Q: How does a small helical binder cover greasy and aromatic side chains when charged ones lie right beside them? That is the problem posed by this site on a nucleotidyltransferase from Methanosarcinales.

The target is: MLTRKQIEKIALKNRVSLFTQERDYVQAVYLSLLYSKTIGLIAASLDHIFAEKVRALLVRGMARDLYDLWFLLERRVKPDIELINSKLALYDKSYSSEEMSERIAQLEKGWSKDLLPLLGVVVPYEVAAKRVVDGLMSVS

The starting minibinder is: DLDELEEILDSTDDSDLETLKAIKRELIKLKKKQGGPPSAREIKVLQKLFEKFLKWAEKSDISPEQLSILVEIAEIAMEILSN

A: It has to bury nonpolar surface while leaving charges a partner or access to water. The starting binder lays helix 3 along target L34, Y35, L41 and I42, and helix 4 against target I49, F71 and L72, near K53, R64 and R75. All structures and outcomes here are computed, not measured.

Q: The first trial pairs P64K with E75I in helix 4. What do the old residues touch, and what happens?

A: Binder P64 rests on target A56 and R60, its backbone hydrogen bonding to K53, while binder E75 lies on target F71 and forms a salt bridge with R75. The pair underperforms badly in silico, and no reliable binding arrangement emerges. Adding positive charge near arginines and removing a salt bridge could both hurt, but their effects cannot be separated.

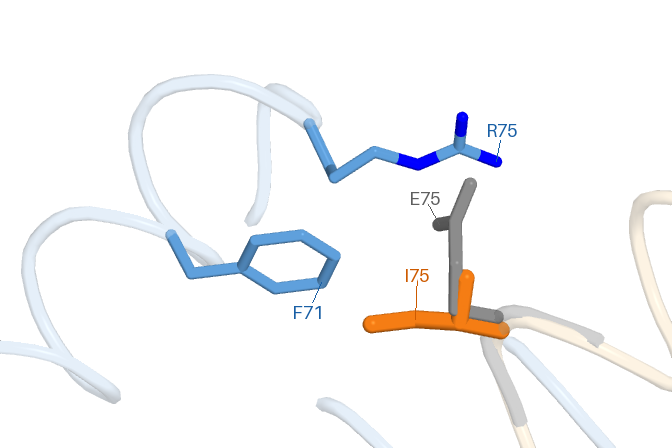
E75I is overlaid on the earlier complex beside target F71 and R75, with the old side chain gray, the new one orange and target residues blue. Here and below, any dashes link polar atoms that lie close in one sampled model; the description keeps to bonds found in a majority of the models.

Q: What about L67H, where the leucine sits against target I49 and E52?

A: Computed binding goes down sharply, and the binder cannot be placed with confidence. A polar ring probably fits poorly where leucine covers a nonpolar side chain.

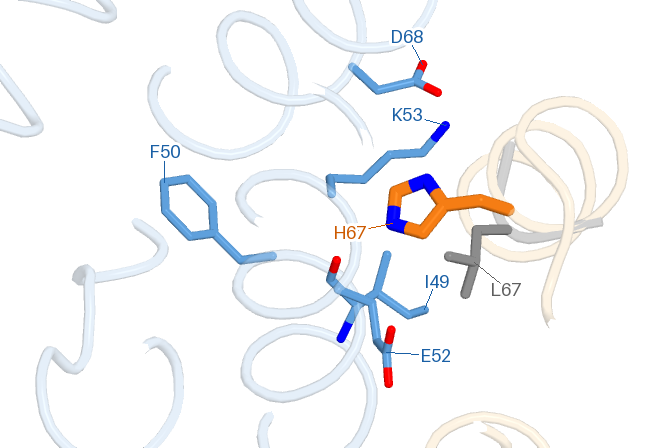
L67H is overlaid on the earlier complex near target I49, F50, E52, K53 and D68.

Q: In helix 3, E51 leans on target L41. How does E51M fare?

A: The modelled interface is about as good as before, so the swap is not kept. Methionine also leans on L41, which suggests that either side chain's carbons can serve.

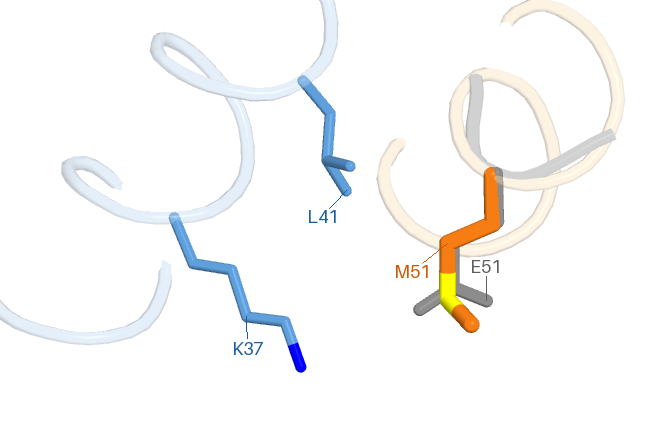
E51M is shown with target K37 and L41.

Q: E26, in helix 2, has no lasting contact with the target. What does E26L do?

A: It outperforms the starting design in silico and becomes the current lead. Leucine makes no lasting contact either, so the interface does not explain the gain; an effect on the binder's own fold is possible.

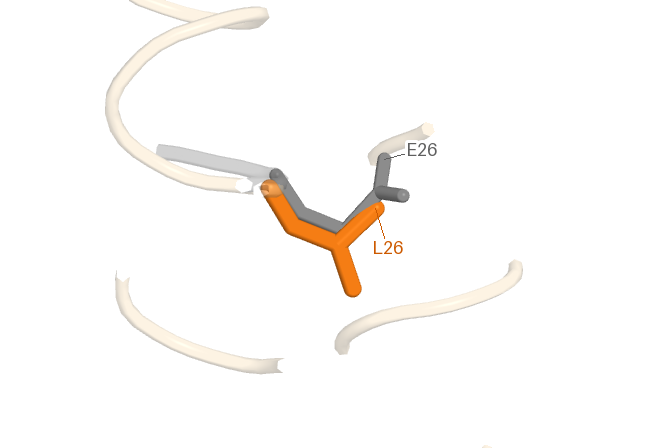
E26L is shown with no target residue close enough to draw.

Q: Loop residue D61 also lacks a steady partner. And D61Q?

A: This swap is predicted to destabilize the complex. Glutamine reaches target R64 and hydrogen bonds to D65, but the binder sits differently. Giving up a negative charge near a basic patch may cost more than those contacts return.

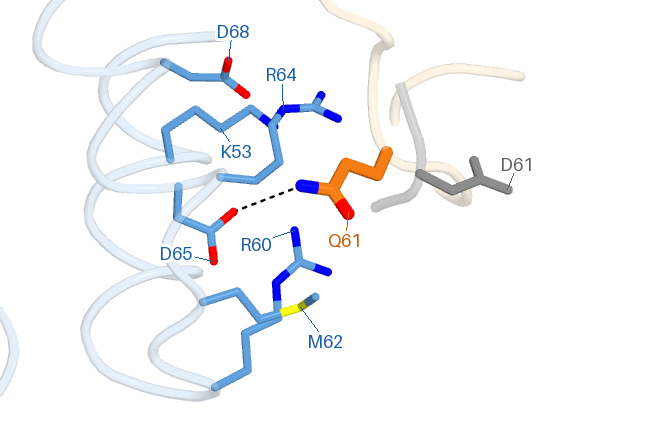
D61Q is shown in the variant's arrangement with target K53, R60, M62, R64, D65 and D68.

Q: Its neighbor I62 only grazes target R55. What comes of I62Q?

A: Computed binding holds roughly level, and the current lead stays. The binder settles in another position, with the backbone of Q62 hydrogen bonding to target R64, a bond that needs no particular side chain.

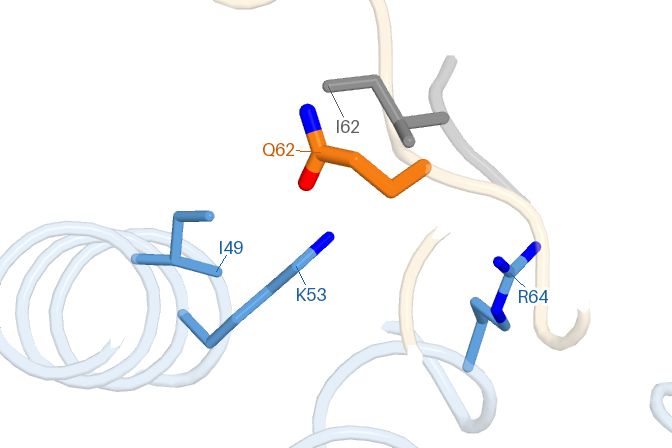
I62Q is shown in the variant's arrangement with target I49, K53 and R64.

Q: M78, in helix 4, covers target I42. How does M78K compare?

A: The modelled interface deteriorates. The binder docks differently, and the lysine lies on target A43 instead. In this setting, it apparently fails to preserve methionine's contact with I42.

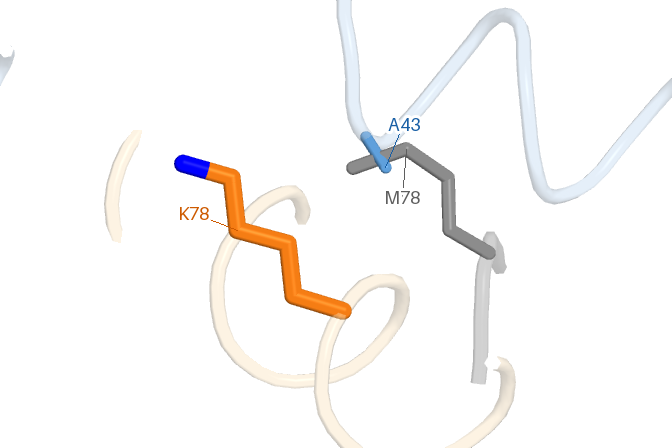
M78K is shown in the variant's arrangement beside target A43.

Q: The next trial combines A40F and I43M in helix 3. A40 brushes target Y30, L31 and L34, and I43 nestles against L34 and Y35.

A: Together they are expected to reduce affinity greatly. Both new residues reach target L31, and M43 also touches L34, Y35 and T38. The binder shifts, however, and its Q47 and E51 lose their hold on target K37. The added bulk may pry the helix out of place, though neither swap can be blamed individually.

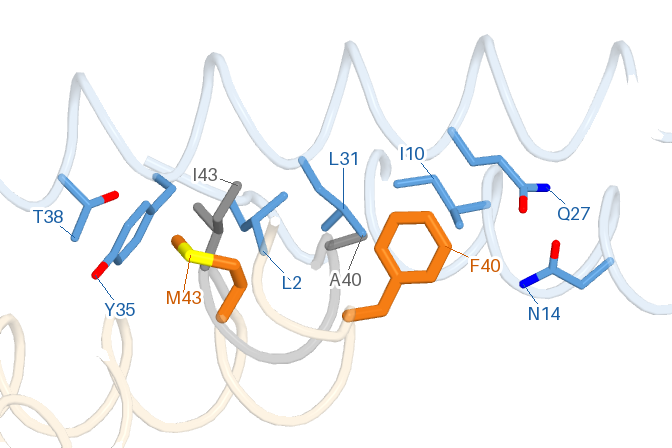
A40F and I43M are shown with target L2, I10, N14, Q27, L31, Y35 and T38.

Q: What if L70M is paired with M78K? The old residues rest on target I49 and I42, respectively.

A: The modelled interface improves, and both swaps enter the current lead. M70 keeps I49, and this time K78 stays on I42, presumably through its carbon chain. Binder Q47 gains hydrogen bonds to target T38 and the backbone of L34, although binder P64 loses its bond to K53. Since M78K alone underperforms in silico, L70M seems to change the setting for it, but L70M is never tried by itself.

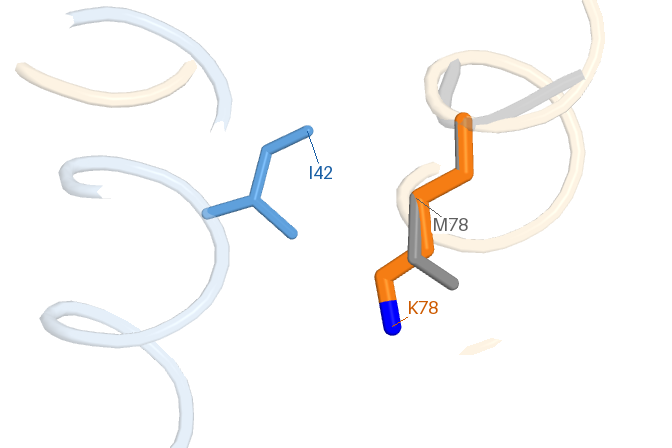
M78K is shown in the variant's arrangement against target I42.

Q: Loop residue S60 has no regular target contact. What follows from S60G?

A: Computed binding goes down. Glycine just skims target E52, while neighboring binder D61 loses the salt bridges it makes in the current lead to target K53, R60 and R64. A floppier loop may hold that aspartate less well.

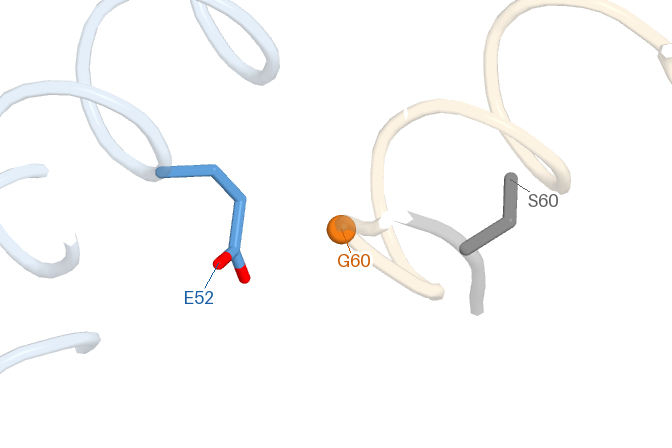
S60G is shown in the variant's arrangement near target E52.

Q: I69, in helix 4, makes no persistent contact either. How about I69L?

A: It underperforms in silico. Leucine likewise stays off the target, yet binder Q47 loses its hydrogen bonds to target L34 and T38. Altered packing between the binder's helices might be responsible.

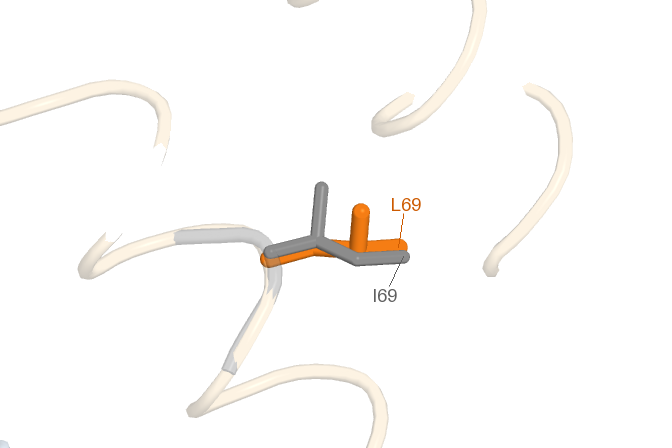
I69L is shown with no target residue close enough to draw.

Q: Now take A40E with P64K. A40 lightly touches target Y30, L31 and L34, and P64 now lies among target R64, Y67, D68 and L119.

A: The pair is predicted to destabilize the complex severely. E40 puts a charge against target Y30 and L31. K64 leaves the proline's niche and forms a salt bridge with target D65, but comes close to the like charge of R60. Either swap could be costly, and P64K is never tried alone.

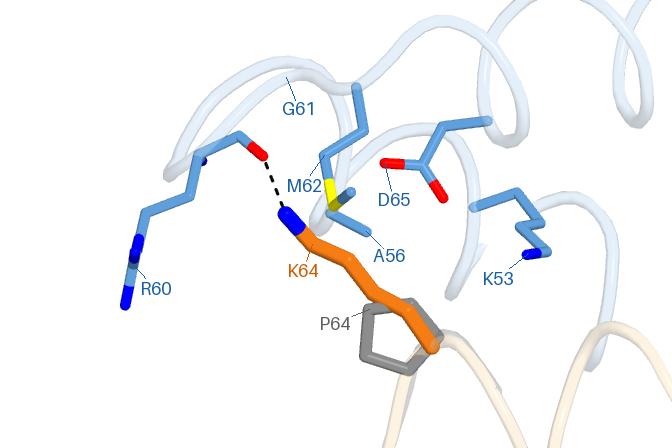
P64K is shown with target K53, A56, R60, G61, M62 and D65.

Q: What about F50Y with L81E? F50 covers target L41 and I42, while L81, in helix 4, covers Y35, T38 and I39.

A: These swaps are expected to reduce affinity. Tyrosine keeps the same partners, but E81 leaves its nonpolar patch for target G40. The binder slides, and its K44 loses a hydrogen bond to target Y30. The new charge is a plausible cause, though the added hydroxyl may contribute.

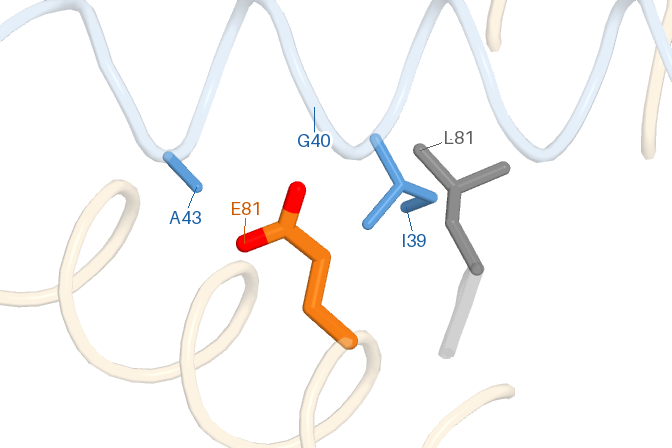
L81E is shown in the variant's arrangement with target I39, G40 and A43.

Q: L46, in helix 3, has only a glancing contact with target T38. What does L46K do?

A: Here the modelled interface deteriorates. Lysine reaches target Y35, but the binder moves and its I43 and K44 come off L34. The leucine may help seat this helix despite touching so little.

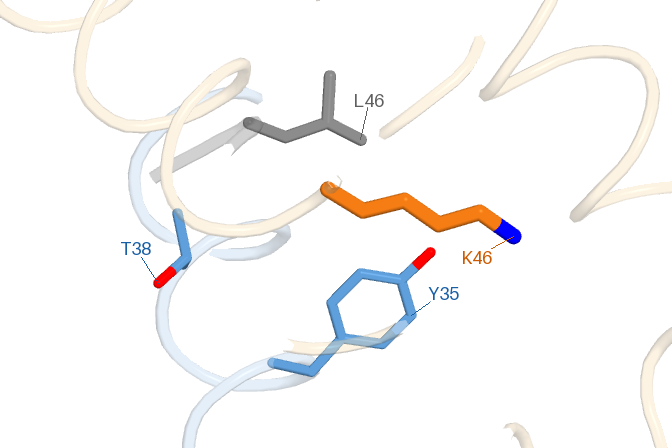
L46K is shown with target Y35 and T38.

Q: And F50L by itself, replacing the ring over target L41 and I42?

A: Computed binding goes down steeply. Leucine touches both residues, yet distant contacts disappear, including binder L67 against target L72. A smaller side chain probably fills the space too poorly to hold the helices in position.

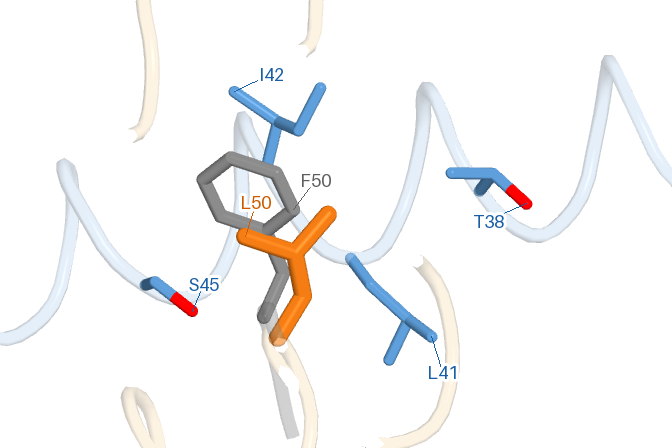
F50L is shown with target T38, L41, I42 and S45.

Q: L49, next door, has no steady contact with the target. How does L49I fare?

A: It is predicted to stabilize the complex and joins the current lead. Isoleucine stays off the target too, and contacts such as binder D61 with target K53 are lost, so the contacts do not account for the gain.

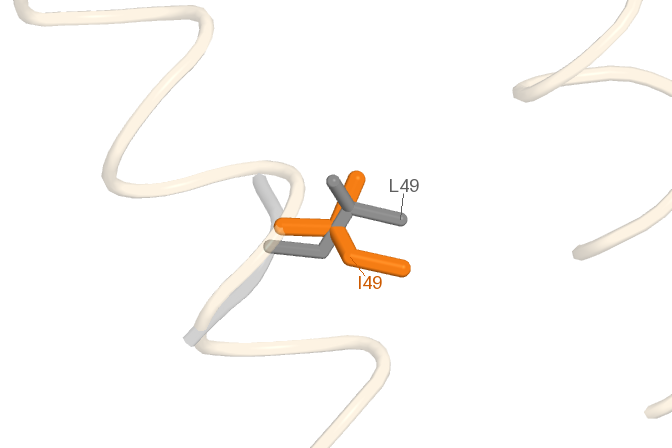
L49I is shown with no target residue close enough to draw.

Q: L67 now sits among target I49, D68, F71 and L72. What about L67M?

A: The variant underperforms in silico, although methionine keeps all those partners. Taken with L67H, this suggests that the pocket prefers leucine's compact, branched, nonpolar shape.

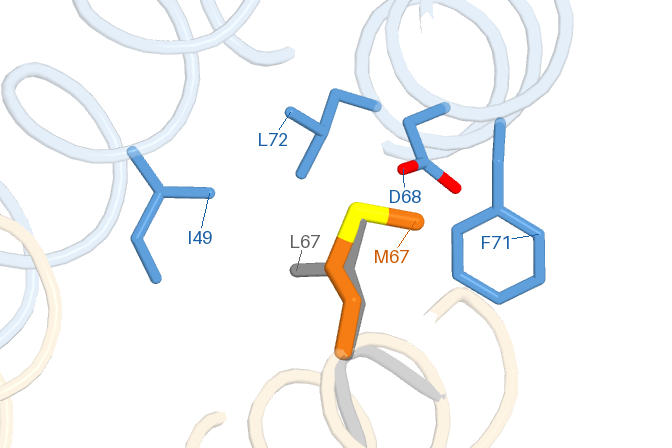
L67M is shown with target I49, D68, F71 and L72.

Q: What happens with F50H, again where phenylalanine covers target L41 and I42?

A: It is expected to reduce affinity by a wide margin. Histidine keeps both contacts and adds a hydrogen bond to target S45, but binder D61 loses its salt bridge to target R64. That new bond evidently cannot make up for a smaller, more polar ring.

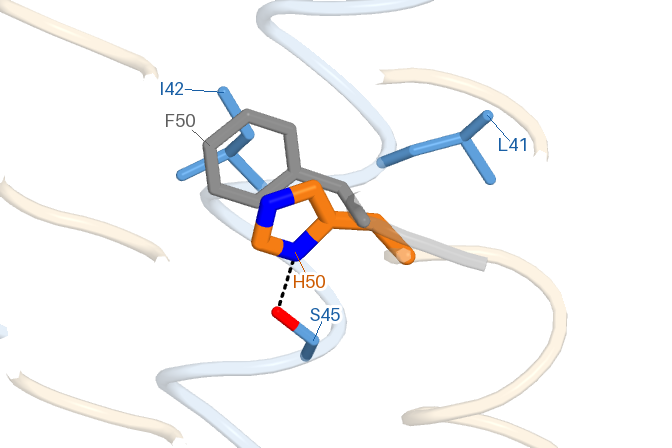
F50H is shown with target L41, I42 and S45.

Q: Which design comes out best overall?

A: The one carrying E26L, L49I, L70M and M78K. It far outperforms the start in silico, and its interface is modelled with confidence.

Its sequence is: DLDELEEILDSTDDSDLETLKAIKRLLIKLKKKQGGPPSAREIKVLQKIFEKFLKWAEKSDISPEQLSIMVEIAEIAKEILSN

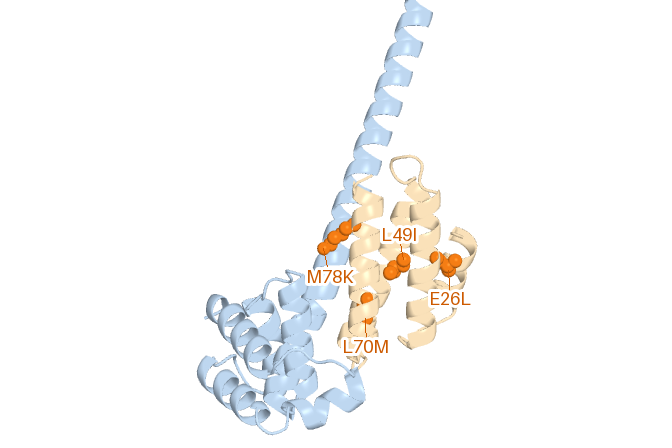
The whole final complex shows the target in pale blue, the binder in pale orange and the changed side chains as orange spheres.

Q: So what does this target want from a binder?

A: The predictions favor well-fitted nonpolar anchors, most clearly phenylalanine at binder position 50 over target L41 and I42, and leucine at 67 among target I49, F71 and L72. Binder I43, P64 and L81 cover further nonpolar surface, though they are changed only in paired swaps. Methionine at 70 and lysine at 78 are favored together, over target I49 and I42.

Around that core, the favored design has polar partners: binder K44 for target Y30, Q47 for T38 and the L34 backbone, E51 for K37, and D61 for R60 and R64. Position 51 also tolerates methionine, and 62 glutamine. Off the interface, leucine at 26 and isoleucine at 49 and 69 are preferred.

The predictions argue against shrinking the anchors or making them polar, loosening the loop with glycine at 60, and placing lysine at 46. More tentatively, they disfavor extra bulk around 40 and 43 and new charges at 40, 64 or 81. An added contact is predicted to be worth little if the rest of the binder slips out of place.